Our starting design is a 64-residue helical minibinder that lays its second and third helices against an anti-sigma factor antagonist from Actinomycetota.

Here is the target: MAFAVEHSVQDDLTVVTVHGEIDVFTSPGLRETLLDLIDDGALHLLVDLGDVTFLDSTGLGVLVGAYHRLRARSGTMAFACATDRVQRVFRVTQLSKIFTLYPTLAEAVDAQTAALSTGSRSRPSEG

And here is the binder: SLSPEERLARRYAFIMRNVKDPKEKVKRMEKLLKDLQKAVDKYGSVELRLQALEAYNWLEKNAQ

This is the structural model for those sequences.
Amino acid sequence: MAFAVEHSVQDDLTVVTVHGEIDVFTSPGLRETLLDLIDDGALHLLVDLGDVTFLDSTGLGVLVGAYHRLRARSGTMAFACATDRVQRVFRVTQLSKIFTLYPTLAEAVDAQTAALSTGSRSRPSEG
Amino acid sequence: SLSPEERLARRYAFIMRNVKDPKEKVKRMEKLLKDLQKAVDKYGSVELRLQALEAYNWLEKNAQ
């Protein structure tokens, strides 16, 4: 599958979908997309890695860099990783202990949307 | 003195450059990966995590 990065915004959640291999050749495009979104004001990213077939150290560095940039802005980054390969990468590097990981995109969207809705709800004051 | 990140990176480079027997190279890389994971447990640094992935990917490709 050819490398591709797409994104969409649902309320305050920005879903970034990555396809193919994340390596030294494709990481600059991923880095540009993630940093542009964050610099333009996205605070809550959900990165869907379900169609990612390979992830090397260069690509992982891009993800960790974006994660830290979001945390510096009191934002969040969560992941949906369906492939066994990506799960092994996070386990081997022990990033599974730090990253919020969901087994499916549907679970990730449900949980993240619920968290943002709960945080943004307030009872109107009636005078 | 050298940081854990620099010491372990030098071991990786030494194995890649100087260990010619494929079976011995795999054995040394397996030990390096274990040591990298221990260092991640102790120090938690991003660089050590990236080094661990590099070793793991090499082993997956080269260790049958």

Every structure and outcome that follows is computed, so take each as a plausible prediction that no experiment has checked.

On the binder's third helix, V46, L50 and L53 cover a largely nonpolar target surface that includes L60, G61, V64 and V89. The binder's R49 reaches the target backbone at T93 and Q94, while its Y56, N57 and E60 face the target's R85 and R88. From the second helix, Q37, V40 and D41 meet the target around Q94 and K97. Mutations are always in the binder, and each trial is compared with the best design so far, the parent sequence.

We begin with Q37→D and E54→L, and predicted affinity is much lower. Aspartate still hydrogen-bonds to the target's Q94, but seems too short to keep glutamine's bond to the V92 backbone. Leucine at 54 finds no lasting partner, and the binder's N57 comes away from the target's F54.

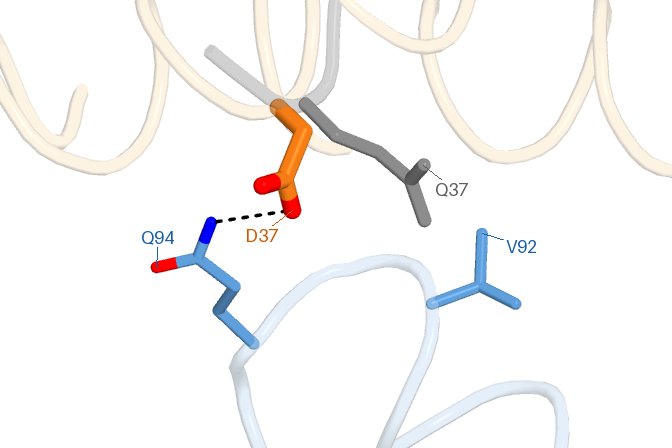
Q37→D beside the target's V92 and Q94, with the old side chain in gray, the new one in orange and target residues in blue. The close-ups each come from a single predicted structure, whose polar contacts are dashed; only those that persist from model to model count as bonds in the text.

The second trial, D41→Q with L50→W, is predicted to destabilize the complex greatly. Neutral glutamine gives up the salt bridge to the target's K97. Tryptophan still lies against the target's S57 and G61 but misses L60, perhaps because its large ring cannot settle where leucine does. Either loss could matter.

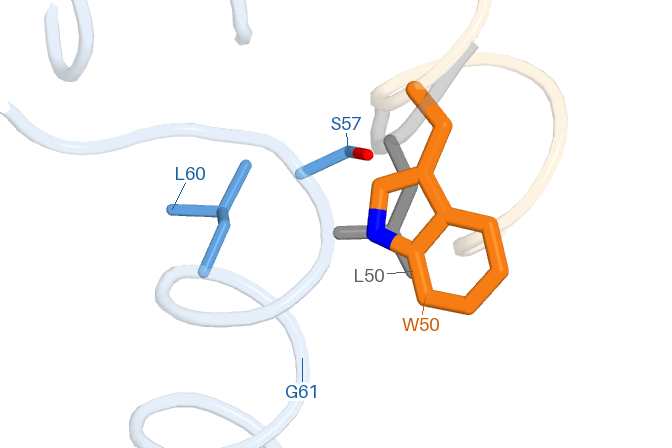
L50→W with the target's S57, L60 and G61.

Next come R49→K and E54→Q, and predicted affinity decreases sharply. Lysine keeps the charge, the packing against the target's T93 and L95, and the bond to the T93 backbone, but drops the bond to the Q94 backbone. Position 54 only grazes the target either way, which suggests that arginine's branched tip supplies something charge alone cannot.

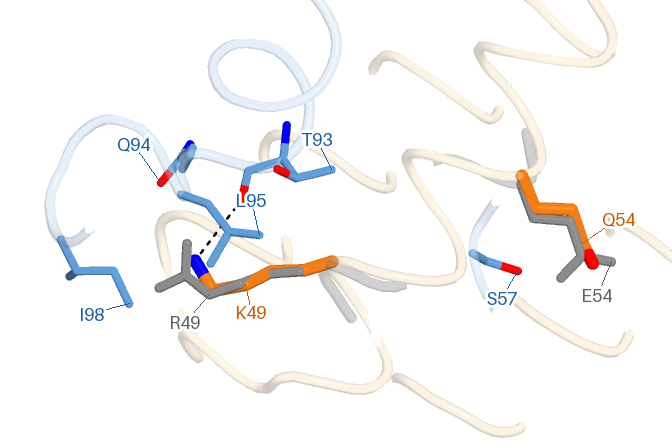
R49→K and E54→Q near the target's S57, T93, Q94 and L95.

Now take R49→S with N57→S, a pair expected to hurt considerably. Serine at 49, like lysine, holds the target's T93 backbone and lets go of Q94. At 57, serine loses asparagine's contact with the target's F54 and its hydrogen bond to R85. Both sites probably need more reach.

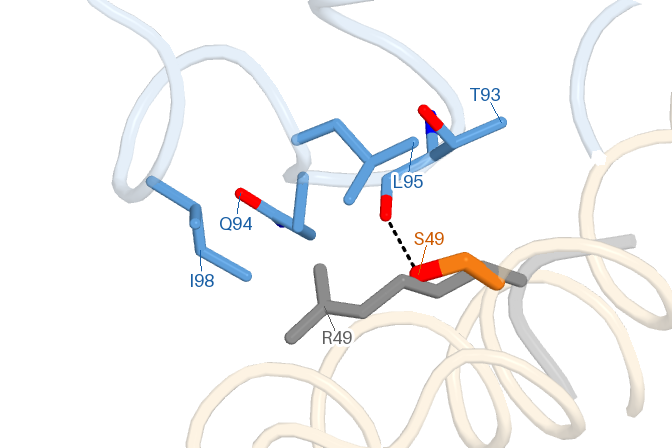
R49→S with the target's T93, Q94, L95 and I98.

With R49→E and A52→L, the design is far inferior by the score. It has no reliable placement on the target, so we cannot read new contacts. Glutamate cannot donate arginine's hydrogen bonds, and leucine adds bulk where alanine just brushed the target's V92, but these are only possible causes.

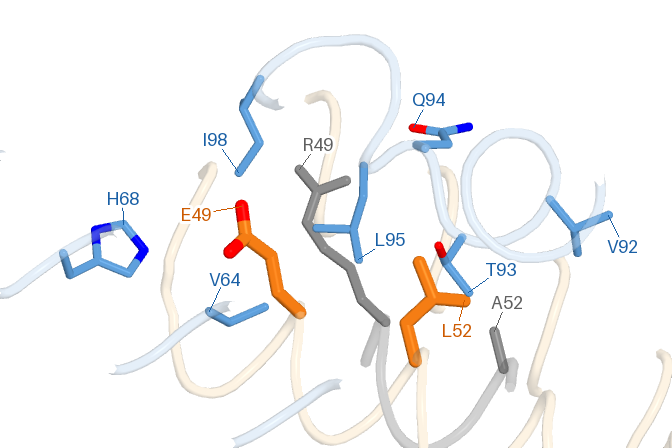
R49→E and A52→L, with target residues including V92, T93 and Q94.

The sixth trial combines Q37→M with R49→K, and predicted affinity is far lower. In the parent sequence, both positions hydrogen-bond to the target backbone between V92 and Q94. Disturbing them together may loosen that grip, though the modelled arrangement is too uncertain to show it.

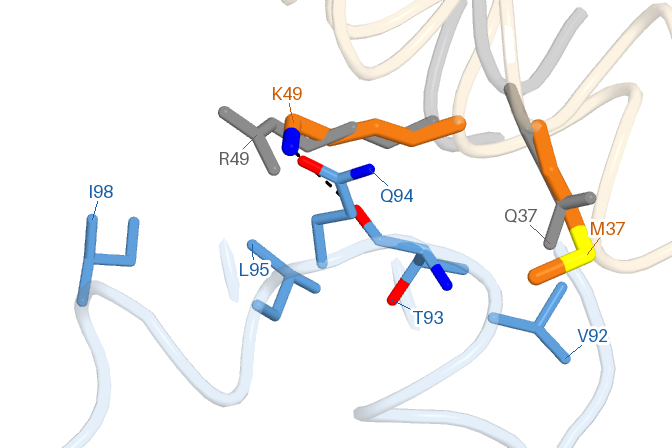
Q37→M and R49→K along the target's V92, T93, Q94 and L95.

For A52→N with Y56→F, predicted affinity decreases steeply. Again the binder's position is unresolved. Phenylalanine lacks the hydroxyl that bonded to the target's R88, and asparagine brings a polar group near its nonpolar V92. This trial alone cannot separate the two.

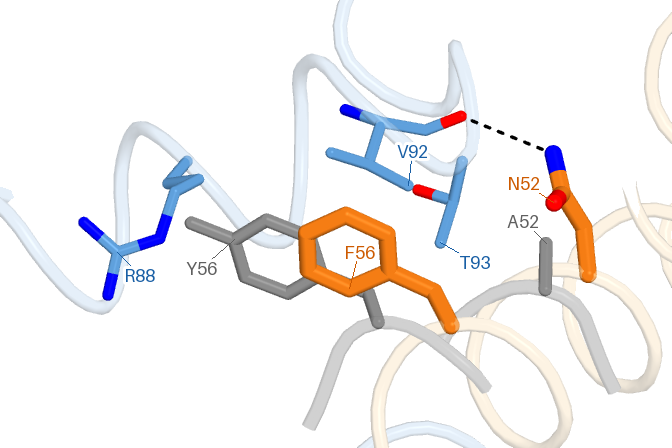
A52→N and Y56→F with the target's R88, V92 and T93.

Then we have L53→E and E60→A, which are predicted to destabilize the complex severely. No dependable complex emerges. The parent's L53 nestles among the target's D56, S57, L60 and V89, where a negative charge would plausibly be costly, and alanine at 60 cannot form the salt bridges to R85 and R88.

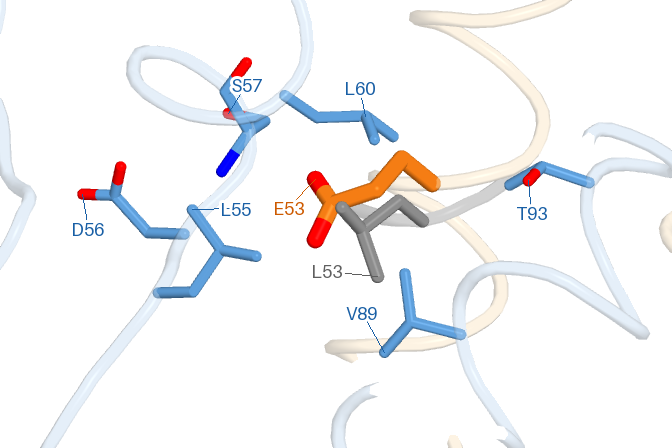
L53→E amid target residues including D56, S57, L60 and V89.

In the ninth trial, E54→R and E60→Y leave predicted affinity about the same. Position 54 still only skims the target's S57. Tyrosine at 60 trades the salt bridges for packing against the target's R85, and the binder's Y56 loses its bond to R88. Those polar contacts appear replaceable, but the parent sequence stays.

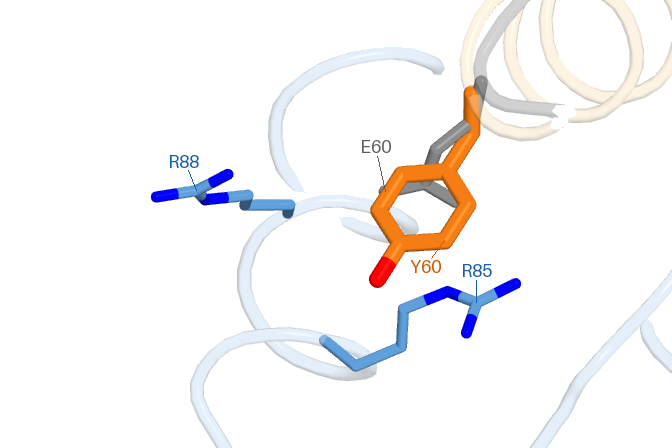
E60→Y facing the target's R85 and R88.

Pairing V40→A with Y56→H is expected to hurt a great deal. Alanine no longer reaches the target's Q94, while histidine rests on its R88 and V92 without tyrosine's hydrogen bond. The binder's L50 and N57 also lose some packing, so the cost may be spread across the interface.

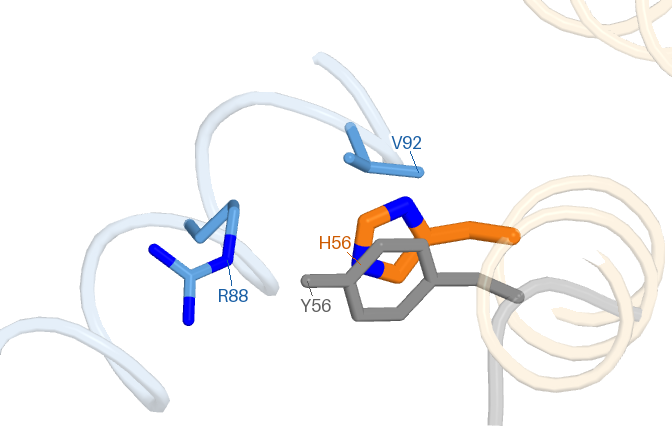
Y56→H beside the target's R88 and V92.

Next are V40→I and V46→T, and predicted affinity increases. Isoleucine, one carbon larger than valine, keeps the contact with the target's Q94 and extends to T93. Threonine sits against the target's V64 as valine did. The added packing is a plausible explanation, though neither mutation is tested alone. Both go into the new parent sequence.

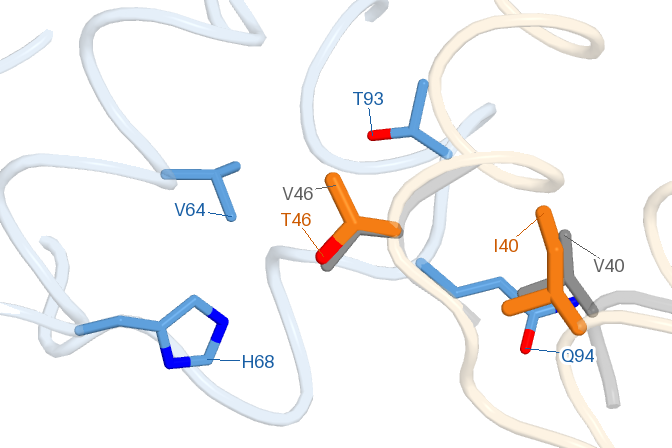
V40→I and V46→T with the target's V64, H68, T93 and Q94.

From there, I40→L with D41→L gives lower predicted affinity. Leucine at 40 touches the same target residues as isoleucine. Leucine at 41 leans on the target's Q94 and forfeits the salt bridge to K97, which is the more visible loss and perhaps the cause.

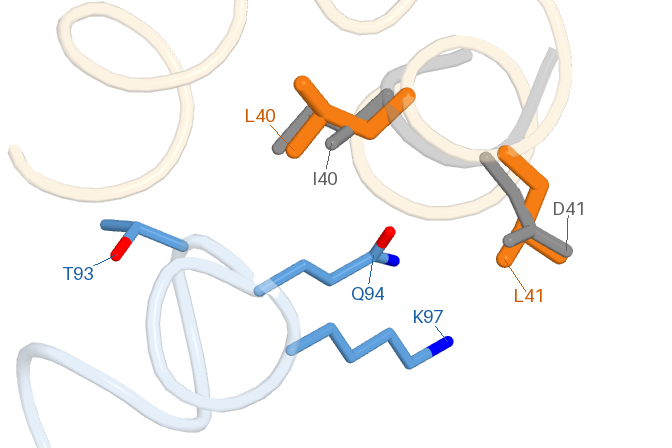
I40→L and D41→L with the target's T93, Q94 and K97.

The thirteenth trial, D41→Q with R49→Y, is far inferior by the score. We get no trustworthy binding geometry. Chemically, the pair removes the charge facing the target's K97 and puts a rigid ring where arginine bonded to the T93 and Q94 backbone, and either could be responsible.

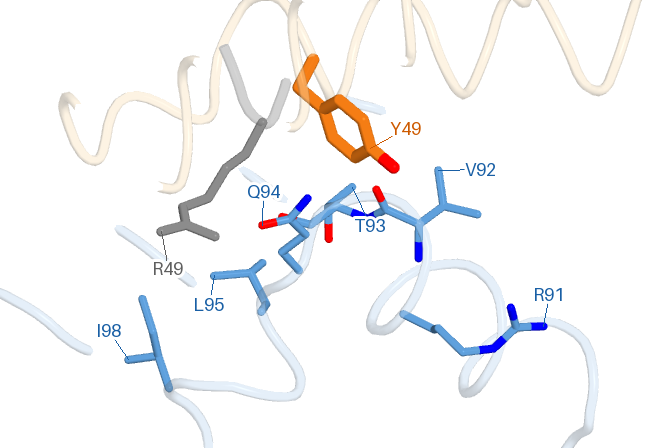
R49→Y laid onto the earlier design's pose, near target residues including T93, Q94 and L95.

With Q37→M and Y56→F, predicted affinity is essentially unchanged, and neither is kept. Methionine packs against the target's V92 in place of a hydrogen bond, while its backbone still bonds to Q94. Phenylalanine loses the bond to the target's R88 but adds contact with V89. Packing seems able to substitute here. That points toward R49→K and A52→N as the trouble in the sixth and seventh trials, although the parent sequence has since changed.

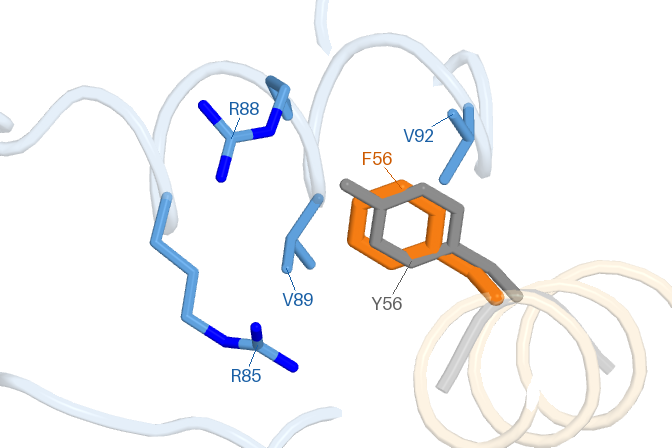
Y56→F among the target's R85, R88, V89 and V92.

Now T46→E and L50→I, which are predicted to destabilize the complex substantially. Glutamate still touches the target's V64, though it brings a charge to that nonpolar side chain. Isoleucine retains the target's S57 but loses L60 and G61. Since it matches leucine in size, the branching may be what counts.

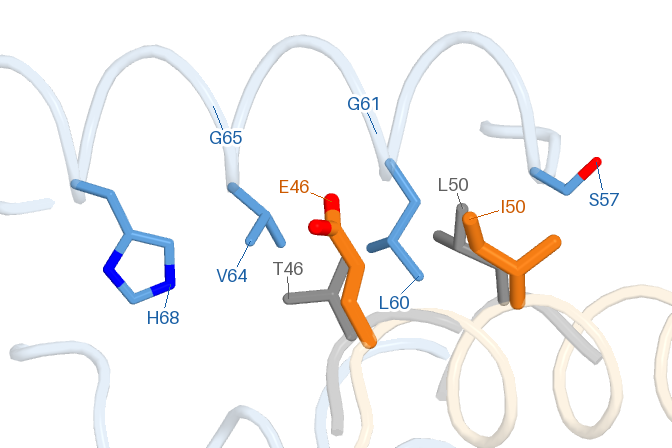
T46→E and L50→I, with target residues including S57, L60, G61 and V64.

The sixteenth trial makes N57→L and K61→Q, and the design is about level by the score. Leucine keeps the contact with the target's F54 and adds D56, while position 61 has no persistent partner before or after. Position 57 apparently tolerates a nonpolar side chain, and the parent sequence stands.

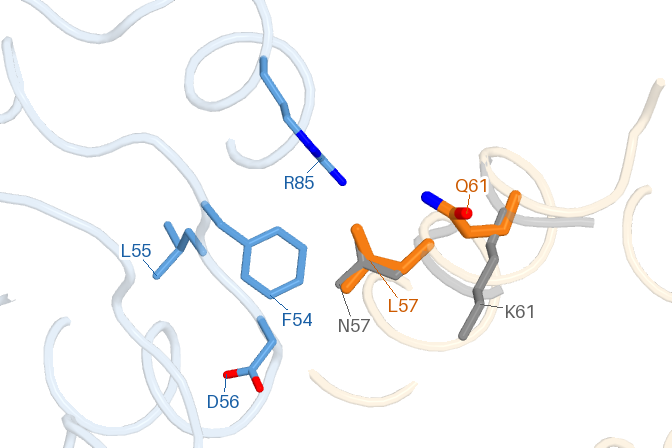
N57→L and K61→Q with the target's F54, L55, D56 and R85.

After L53→I and E60→K, predicted affinity is much lower. Isoleucine keeps leucine's neighbours and even adds the target's L55, but lysine turns a salt bridge with R85 into a meeting of positive charges. Repulsion is a likely contributor. The binder also slips off the target's V64 and G61, so a changed fit at 53 may share the blame.

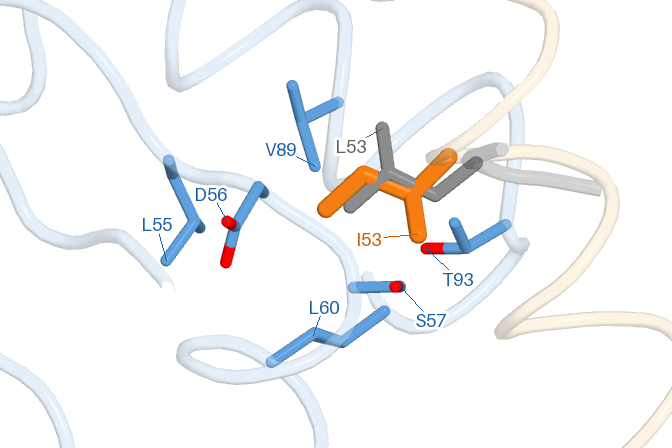
L53→I amid target residues including L55, D56, L60 and V89.

Combining L50→Y with L53→T is expected to hurt. Tyrosine preserves the contacts at 50, whereas the smaller, more polar threonine loses the target's L60 and V89. Elsewhere, the binder's R49 loses its bond to Q94, and its E54 comes close to the target's similarly charged D56. Thinner central packing may be letting the helix shift.

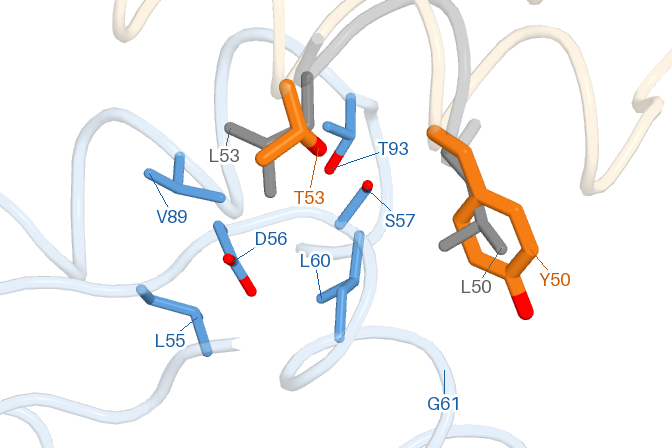
L50→Y and L53→T, with target residues including S57, L60, G61 and V89.

With E54→D and N57→Q, predicted affinity is higher. Glutamate at 54 had no stable contact in the parent sequence, but the shorter aspartate hydrogen-bonds to the target's S57. Glutamine at 57 stays against the target's F54 and reaches the L55 backbone with a new hydrogen bond. Each keeps its chemistry and changes its length, which suggests a closer geometric match. Both are carried forward.

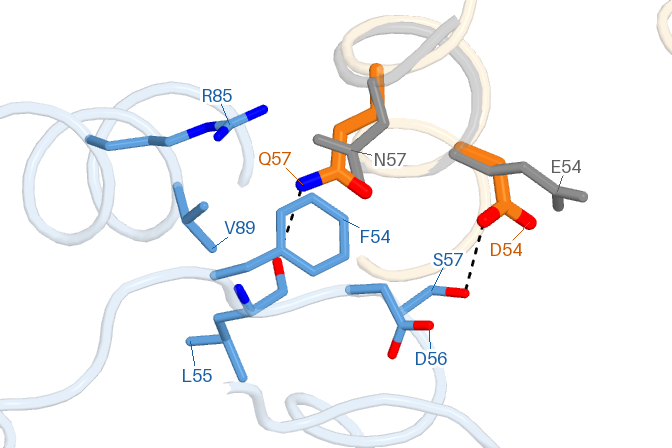
E54→D and N57→Q, with target residues including F54, L55 and S57.

That gives us the best design overall, carrying V40→I, V46→T, E54→D and N57→Q, with predicted affinity far higher than at the start.

Its sequence is: SLSPEERLARRYAFIMRNVKDPKEKVKRMEKLLKDLQKAIDKYGSTELRLQALDAYQWLEKNAQ

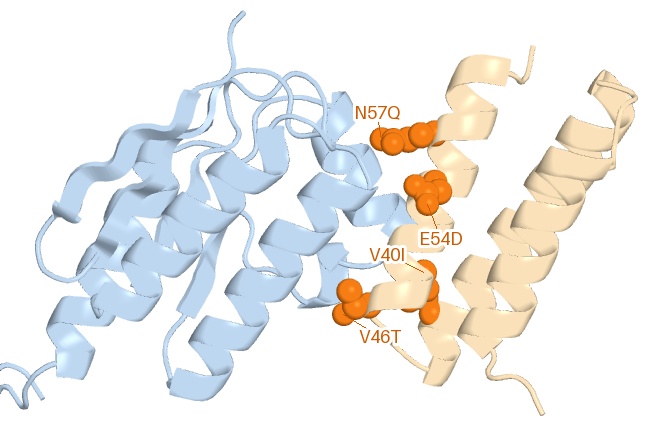
The whole final complex, with the target in pale blue, the binder in pale orange and side chains that differ from the start as orange spheres.

So what does this target want? Because the mutations came in pairs, our reading of any single position is an inference. The predictions favor arginine at binder position 49, bonded to the target's T93 and Q94 backbone, and leucines at 50 and 53, covering the patch around its L60. They favor aspartate at 41 opposite the target's K97, and isoleucine at 40 against T93 and Q94, together with threonine at 46 against V64. Along the target's F54 to S57 stretch, they prefer polar side chains of suitable length, with aspartate at binder position 54 and glutamine at 57.

There is more freedom at binder positions 37, 56 and 60, where methionine, phenylalanine and tyrosine, respectively, can exchange polar contacts for packing at little predicted cost. The predictions argue against replacing the binder's R49, even with lysine, neutralizing D41, shrinking positions 40 or 57, or enlarging A52. They also disfavor a polar residue at 53, a shape at 50 that misses the target's L60, and a positive charge at binder position 60 facing R85.